A helical protein surface that mixes greasy side chains with long, charged ones poses a chemical problem. A binder must shield the hydrocarbon from water without burying charges that have no partner. The target here, a bacterial DUF86 domain-containing protein, presents such a surface to a nanobody. Everything said here about binding, structures and outcomes alike, is computed rather than measured.

The target sequence is: MVDKEKIRSKIQFIQANILKLQQLKERPQEEFLRDFRNVEAAKHLLQVSIEAMLDIANHIIARNRWTTPATSADSFKILAEKGFFSPEELETFLKMIRFRNRIVPIYQAIDDKEIYHILQRSLDDFRVFMKRIILQLF

The starting nanobody is: QVQLVETGGGLVQPGGSLRLSCTASGFASKIFFNTWYRQAPGKQRELVAVILSDTGETNYTDSVRGRFTISRDNTKNMVYLQMNSLKPEDTAVYYCNVNFILSWGQGTQVTVSS

Modelled complex:
């Protein structure tokens, strides 16, 4: 049986991060890029929010005793197989994992303008994930 | 500051009905999730129902499914919980929430007793 309070706590964490990301999104591009702290905050908040999504997925999989995922991508694929996500939603969430993987390696530095572009487009993707989790776990 | 006000609670006999109302004010951001929780004496607060503001999709905890209906009036920013076929187990203070914020209203007491 999934621990609904643990999942709710992770959802609250993601919501709090989205509020901070929204403040960063609202800055004009030149203002955002002028201060490295904006870029680094956006990277961090995006990363930890994606990791919280994975934490939720892994909790659900473990508590249902489904096949242990070998990769982060497997975690979302398993939830999609169990009816949590549409194929289009799954593809969006897999893109988020690939983005997270690009932030972490220092040798594959991501362009600061690309971070701003992702910030403009990505916040609703977190909301879709949370909506699907909430609707499935009742 | 966001203010949450719950109304509509009361004393009702088993099998009866009540309709709870929730108003939320003092916020500037878009509401995505409206929820109802309840807290029975000596118990932790539990999520009862959710409605998504964009699609109107709903879900319920198993103990109330088929008896309770959450709904939203987008023009008035009001959320309702229609509670039918009430049981003594439904006795609790009921709280609404928006976007899973950390603050709570005073709640509204529902008592189901003969």
């Amino acid at each position: 049986m999934v621990d609904k309070e643990k999942i709710r706590s992770k959802i609250q964490f993601i919501q709090a991060n989205i509020l901070k990301l929204q403040q960063l999104k609202e800055r004009p591009q030149e203002e955002f890029l002028r201060d490295f702290r904006n870029v680094e905050a956006a990277k961090h908040l995006l990363q930890v929010s994606i990791e919280a999504m994975l934490d939720i997925a892994n909790h659900i999989i473990a508590r249902n005793r489904w096949t242990t995922p070998a990769t982060s991508a497997d975690s979302f694929k398993i939830l999609a197989e169990k009816g949590f996500f549409s194929p289009e939603e799954l593809e969006t969430f897999l893109k988020m994992i690939r983005f997270r993987n690009r932030i972490v390696p220092i040798y594959q530095a991501i362009d600061d303008k690309e971070i701003y572009h992702i910030l403009q487009r990505s916040l609703d993707d977190f909301r879709v994930f949370m909506k699907r989790i909430i609707l499935q776990l009742f | 500051q966001v203010q949450l006000v719950e109304t509509g609670g009361g004393l009702v006999q088993p099998g009866g009905s009540l309709r709870l109302s929730c108003t939320a004010s003092g916020f500037a951001s878009k509401i995505f999730f409206n929820t109802w929780y309840r807290q029975a004496p000596g118990k932790q607060r539990e999520l009862v129902a959710v409605i998504l503001s964009d699609t109107g999709e709903t879900n319920y905890t198993d103990s109330v499914r088929g008896r309770f209906t959450i709904s939203r009036d987008n023009t008035k920013n009001m959320v309702y919980l229609q509670m039918n076929s009430l049981k003594p187990e439904d006795t609790a203070v009921y709280y609404c929430n928006v976007n899973f914020i950390l603050s709570w209203g005073q709640g509204t007491q529902v008592t189901v007793s003969s």

Residues are numbered sequentially along each chain, not by an antibody convention. The site comprises a helix near the target's amino terminus (including Arg8, Ile11 and Gln12), another near its carboxyl terminus (including Arg127, Lys131, Ile134 and Leu135), and the terminal Phe138. Each variant is compared with the reference, the best design up to that point. All mutations are in the binder.

The L52I mutation alters a CDR2 leucine that lies against the target's Lys131 and Leu135. Adding it should make binding tighter, so it enters the reference. Ile52 touches the same residues, and the contacts alone do not explain the gain. Branching closer to the backbone may hold the side chain in a better fit.

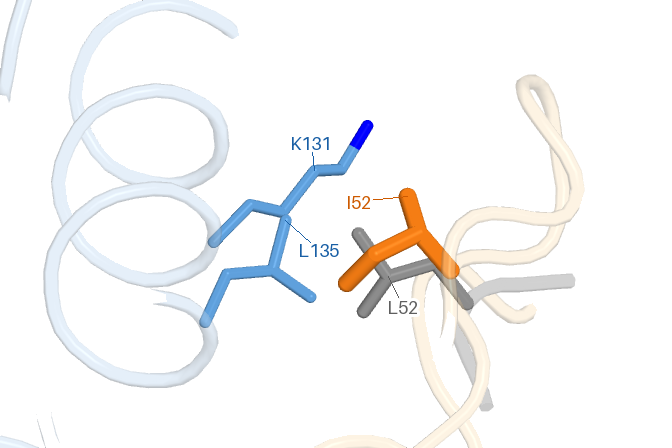
L52I beside target Lys131 and Leu135, with the old side chain in gray, the new one in orange and target residues in blue. Only one of the repeated predictions is pictured each time, with dashes for its possible hydrogen bonds; a bond that most other predictions lack is treated as absent in the text.

In CDR3, L102A trims a leucine that rests on the target's Gln12. Owing to this mutation, the modelled complex strengthens, and Ala102 is carried forward. The alanine only grazes Gln12, which suggests that a bulky hydrocarbon beside this polar amide costs more than it contributes.

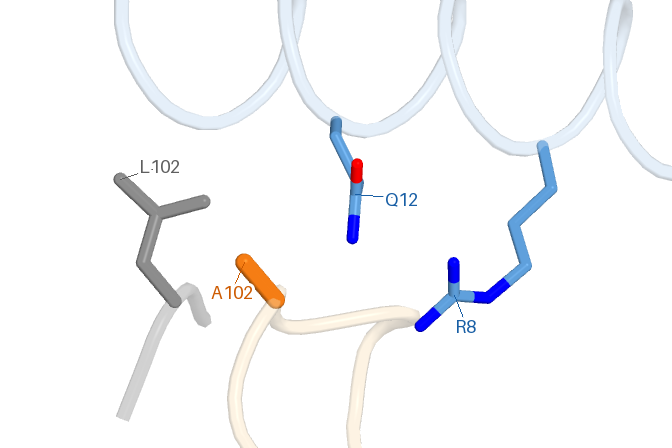
L102A with target Arg8 and Gln12.

Next door, I101E puts a charge in place of an isoleucine that brushes the target's Arg8 and Gln12. Set against the reference, the variant is predicted to bind more weakly. Glu101 lies loosely near Gln12, Gln15 and Leu19 and forms no salt bridge, so it may shed water without compensation. Other contacts shift too: the binder's Phe33 gains Met130 and Lys131, while its Val50 loses Phe138.

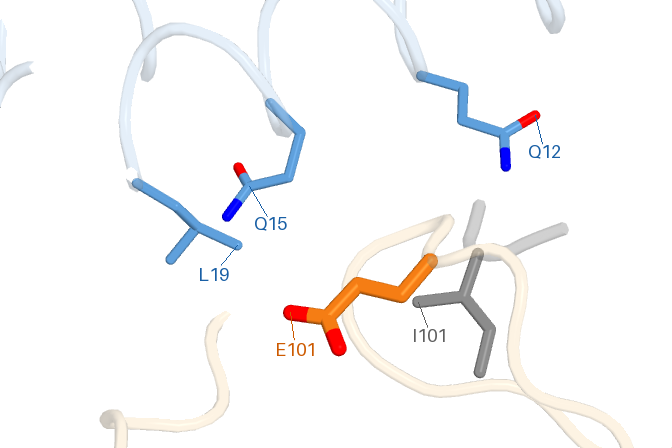
I101E with target Gln12, Gln15 and Leu19.

V50F enlarges a CDR2 valine nestled against the target's Ile134 and Phe138. Should the binder carry it, its predicted affinity falls sharply. The variant has no reliable placement on the target. Phenylalanine suits a greasy patch chemically, but its ring probably cannot fit the space that valine fills.

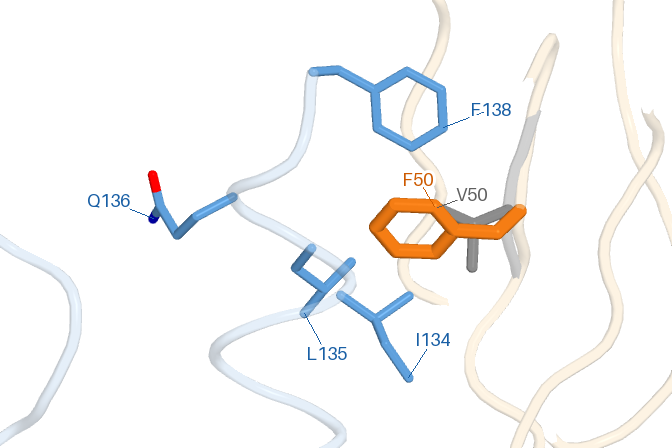
V50F laid onto the earlier design's pose, with target Ile134, Leu135, Gln136 and Phe138.

N59M replaces a CDR2 asparagine that hydrogen-bonds to the backbone of the target's Leu135 and leans on Phe138. Introducing methionine should make binding much weaker. No dependable pose emerges. Methionine cannot donate a side-chain hydrogen bond, so a plausible cause is an unsatisfied backbone group at the end of the target helix.

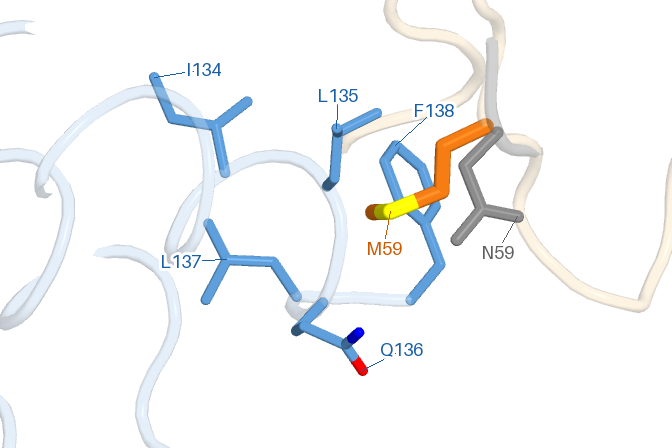
N59M laid onto the earlier design's pose, with target residues Ile134 through Phe138.

In CDR1, F33Y adds a hydroxyl to a ring that sits on the target's Ile134. With this mutation, the computed complex weakens. Tyr33 keeps that contact, reaches Lys131 and hydrogen-bonds to the backbone of Arg127. The new bond may not repay the cost of taking a hydroxyl out of water.

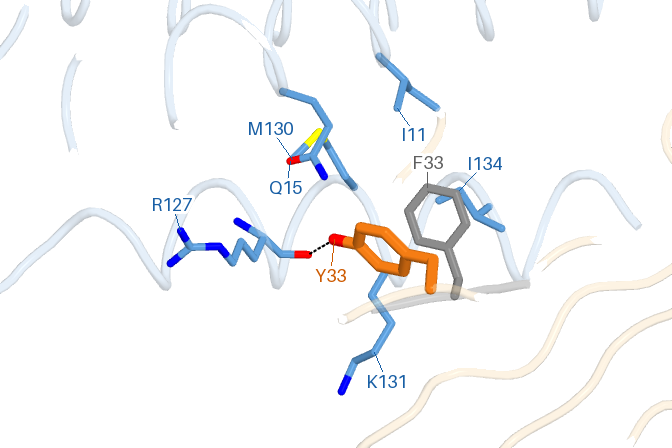
F33Y with nearby target residues, including Arg127, Lys131 and Ile134.

F32Y makes the same substitution on the neighboring ring, which lies along the target's Arg127 and Lys131. Variant and reference are predicted to bind about equally, and the reference stands. Tyr32 retains both contacts and adds a hydrogen bond to Arg127, perhaps merely trading water for a similar partner.

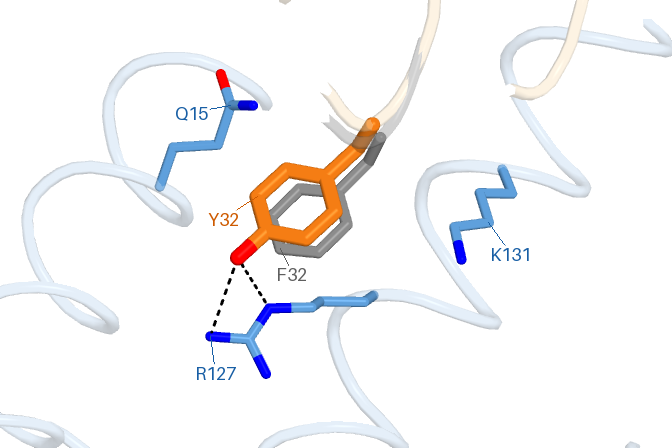
F32Y with target Gln15, Arg127 and Lys131.

I52A shortens the isoleucine that spans the target's Lys131 and Leu135. If the binder carries this mutation, its affinity is expected to drop steeply. Ala52 still meets Lys131 but no longer reaches Leu135, and the binder's Phe100 loses Arg8. Position 52 apparently needs enough hydrocarbon to cover Leu135, which both leucine and isoleucine supply.

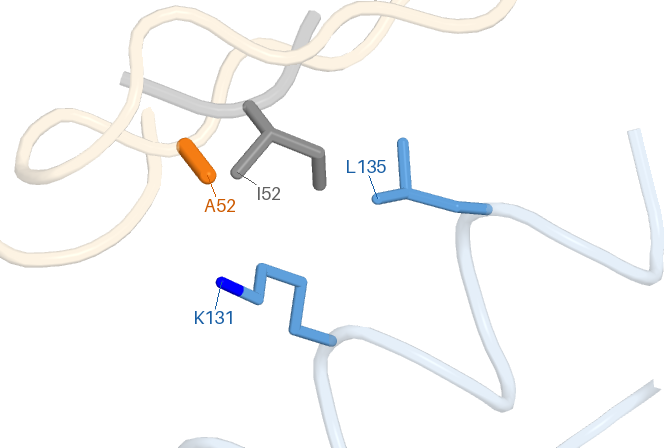
I52A with target Lys131 and Leu135.

N59S puts a shorter polar group in place of the amide that bonds to the target's Leu135 backbone. This mutation should loosen binding greatly. Ser59 touches Leu135 but bonds to the backbone of Phe138 instead, and the binder's Val50 loses its contact with Phe138. Together with the methionine result, this suggests that the position needs the particular reach and bonding geometry of asparagine.

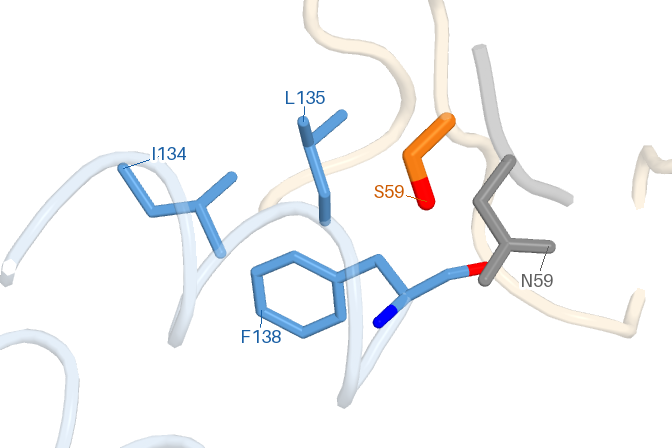
N59S with target Ile134, Leu135 and Phe138.

N97W installs a large ring at the base of CDR3, where asparagine makes no persistent contact with the target. As a result, the modelled complex weakens markedly. The variant cannot be placed with confidence, so contacts offer no explanation. Tryptophan may crowd the interface or distort the loop.

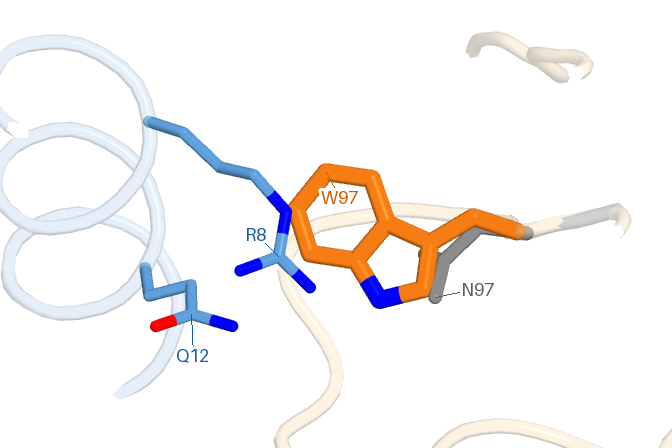
N97W laid onto the earlier design's pose, with target Arg8 and Gln12.

D54Y replaces a CDR2 aspartate that forms a salt bridge with the target's Lys131. Compared with the reference, the variant is predicted to bind about the same, and it is not retained. Tyr54 only skims Arg127, Val128 and Lys131, while the binder's Phe32, Phe33 and Glu57 pick up Gln15, Ile11 and Lys131, respectively. Either the salt bridge is worth little or these contacts offset its loss.

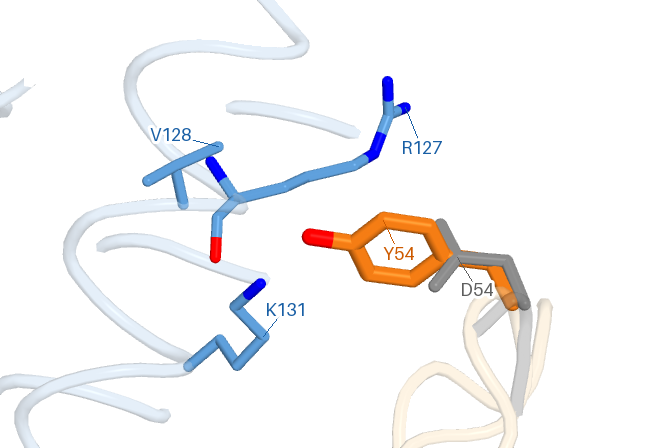
D54Y with target Arg127, Val128 and Lys131, the old binder laid onto the new pose.

A102N places an amide where alanine lightly touches the target's Gln12. Should the binder carry it, its computed affinity declines. Asn102 hovers near Arg8 and Gln12 without a hydrogen bond, and the binder's Glu57 takes over the Lys131 salt bridge from Asp54. Since alanine outperforms both leucine and asparagine, small size seems to matter more here than polarity.

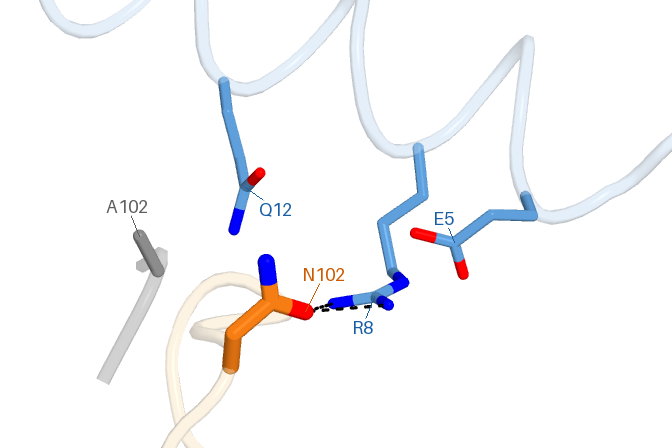
A102N with target Glu5, Arg8 and Gln12.

F32L swaps the ring lying on the target's Arg127 and Lys131 for a branched aliphatic chain. Making this change should tighten binding greatly, and the variant becomes the reference. Leu32 contacts the same residues, so the contacts do not account for the gain. Arginine and lysine have hydrocarbon stems beneath their charged tips, and leucine may settle against these better than a flat ring does.

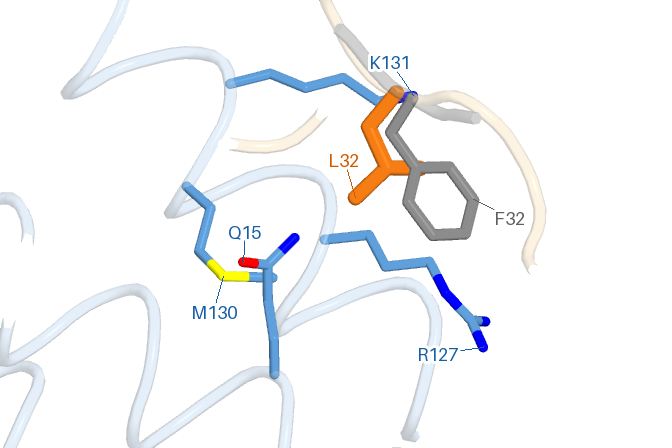
F32L with target Gln15, Arg127, Met130 and Lys131.

L32G removes that side chain from between the binder's backbone and the target's Arg127 and Lys131. Owing to this mutation, the predicted complex weakens severely. Gly32 scarcely reaches Lys131, and the pose shifts. The binder's Val50 loses Leu135, while the backbone hydrogen bonds from its Asn99 to Gln15 and its Ile101 to Arg8 disappear. Lost packing and a more flexible loop probably unsettle the whole interface.

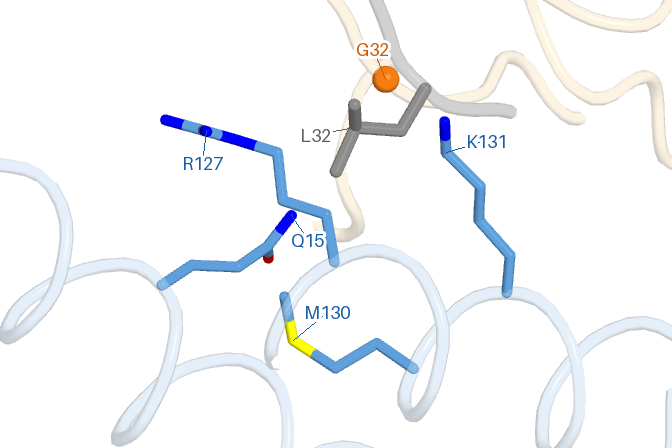
L32G with target Gln15, Arg127, Met130 and Lys131.

L32I offers the target's Arg127 and Lys131 an isomer of the leucine they touch. Beside the reference, this variant is expected to bind less tightly. Ile32 keeps both contacts, and the binder's Lys30 and Asn99 gain packing against Arg127 and Gln15. Shape is the likely difference: the branching that helps at position 52 seems less suitable here.

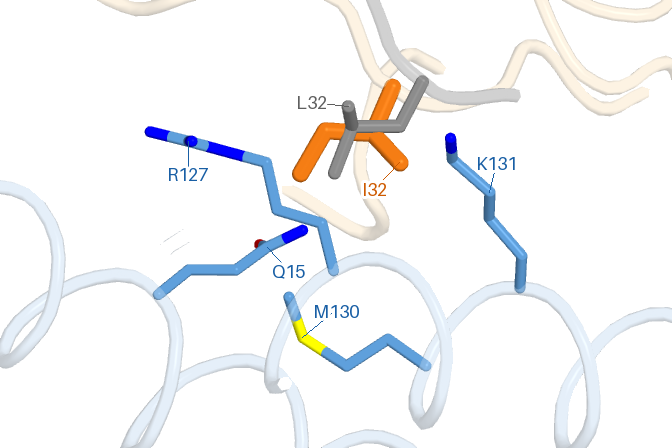
L32I with target Gln15, Arg127, Met130 and Lys131.

F33W enlarges the ring resting on the target's Ile134. With tryptophan in the binder, predicted affinity holds roughly steady, and Phe33 stays. Trp33 spreads over Ile11, Gln15, Met130, Lys131 and Ile134, but the binder's Val50 loses Leu135, so gains and losses may cancel. This tolerance suggests that tyrosine's drawback is its hydroxyl rather than its size.

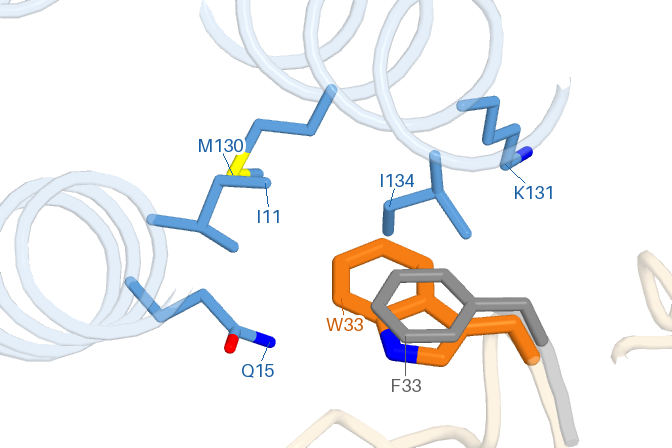
F33W with target Ile11, Gln15, Met130, Lys131 and Ile134.

T58W replaces a CDR2 threonine that makes only glancing contact with the target's Leu135. Adding tryptophan should leave binding essentially unchanged, and the reference stands. Trp58 engages Leu135 just as loosely, probably because the side chain faces away from the interface.

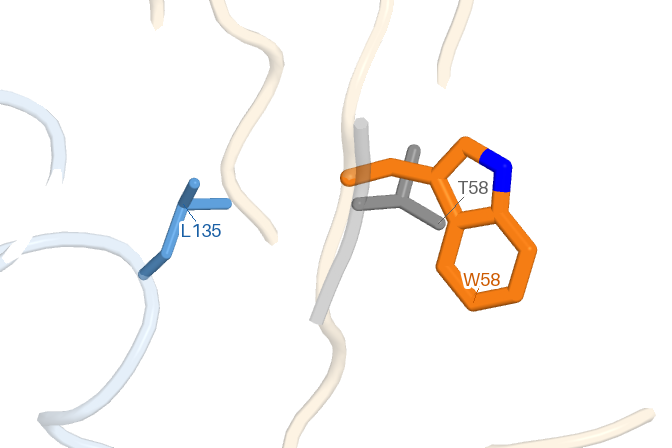
T58W with target Leu135.

The best design overall combines L52I, L102A and F32L. It is predicted to bind far better than the starting nanobody, with a confidently modelled interface.

Its sequence is: QVQLVETGGGLVQPGGSLRLSCTASGFASKILFNTWYRQAPGKQRELVAVIISDTGETNYTDSVRGRFTISRDNTKNMVYLQMNSLKPEDTAVYYCNVNFIASWGQGTQVTVSS

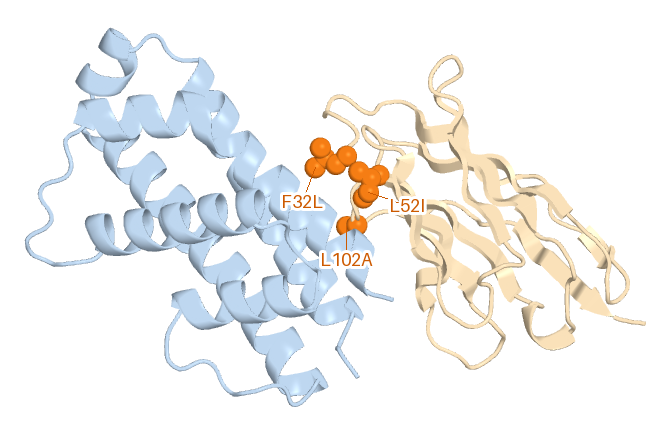
The final complex, with the target in pale blue, the binder in pale orange and side chains that differ from the start as orange spheres.

For this target, the predictions favor closely fitted hydrocarbon along the carboxyl-terminal helix. On the binder, that means leucine at 32 against Arg127 and Lys131, isoleucine at 52 against Lys131 and Leu135, compact valine at 50 against Ile134, Leu135 and Phe138, and phenylalanine or tryptophan at 33 over Ile134. They also favor asparagine at 59, bonded to the Leu135 backbone, and small alanine at 102. The binder's Phe100 bridges both helices in the model, although no variant tests it, while positions 54 and 58 tolerate the aromatic replacements tried.

The predictions disfavor stripping back the side chains at 32 or 52, forcing large rings into 50 or 97, replacing Asn59, and introducing tyrosine at 33 or glutamate at 101. Throughout, they appear to reward the shape of a side chain more than any extra contacts it makes.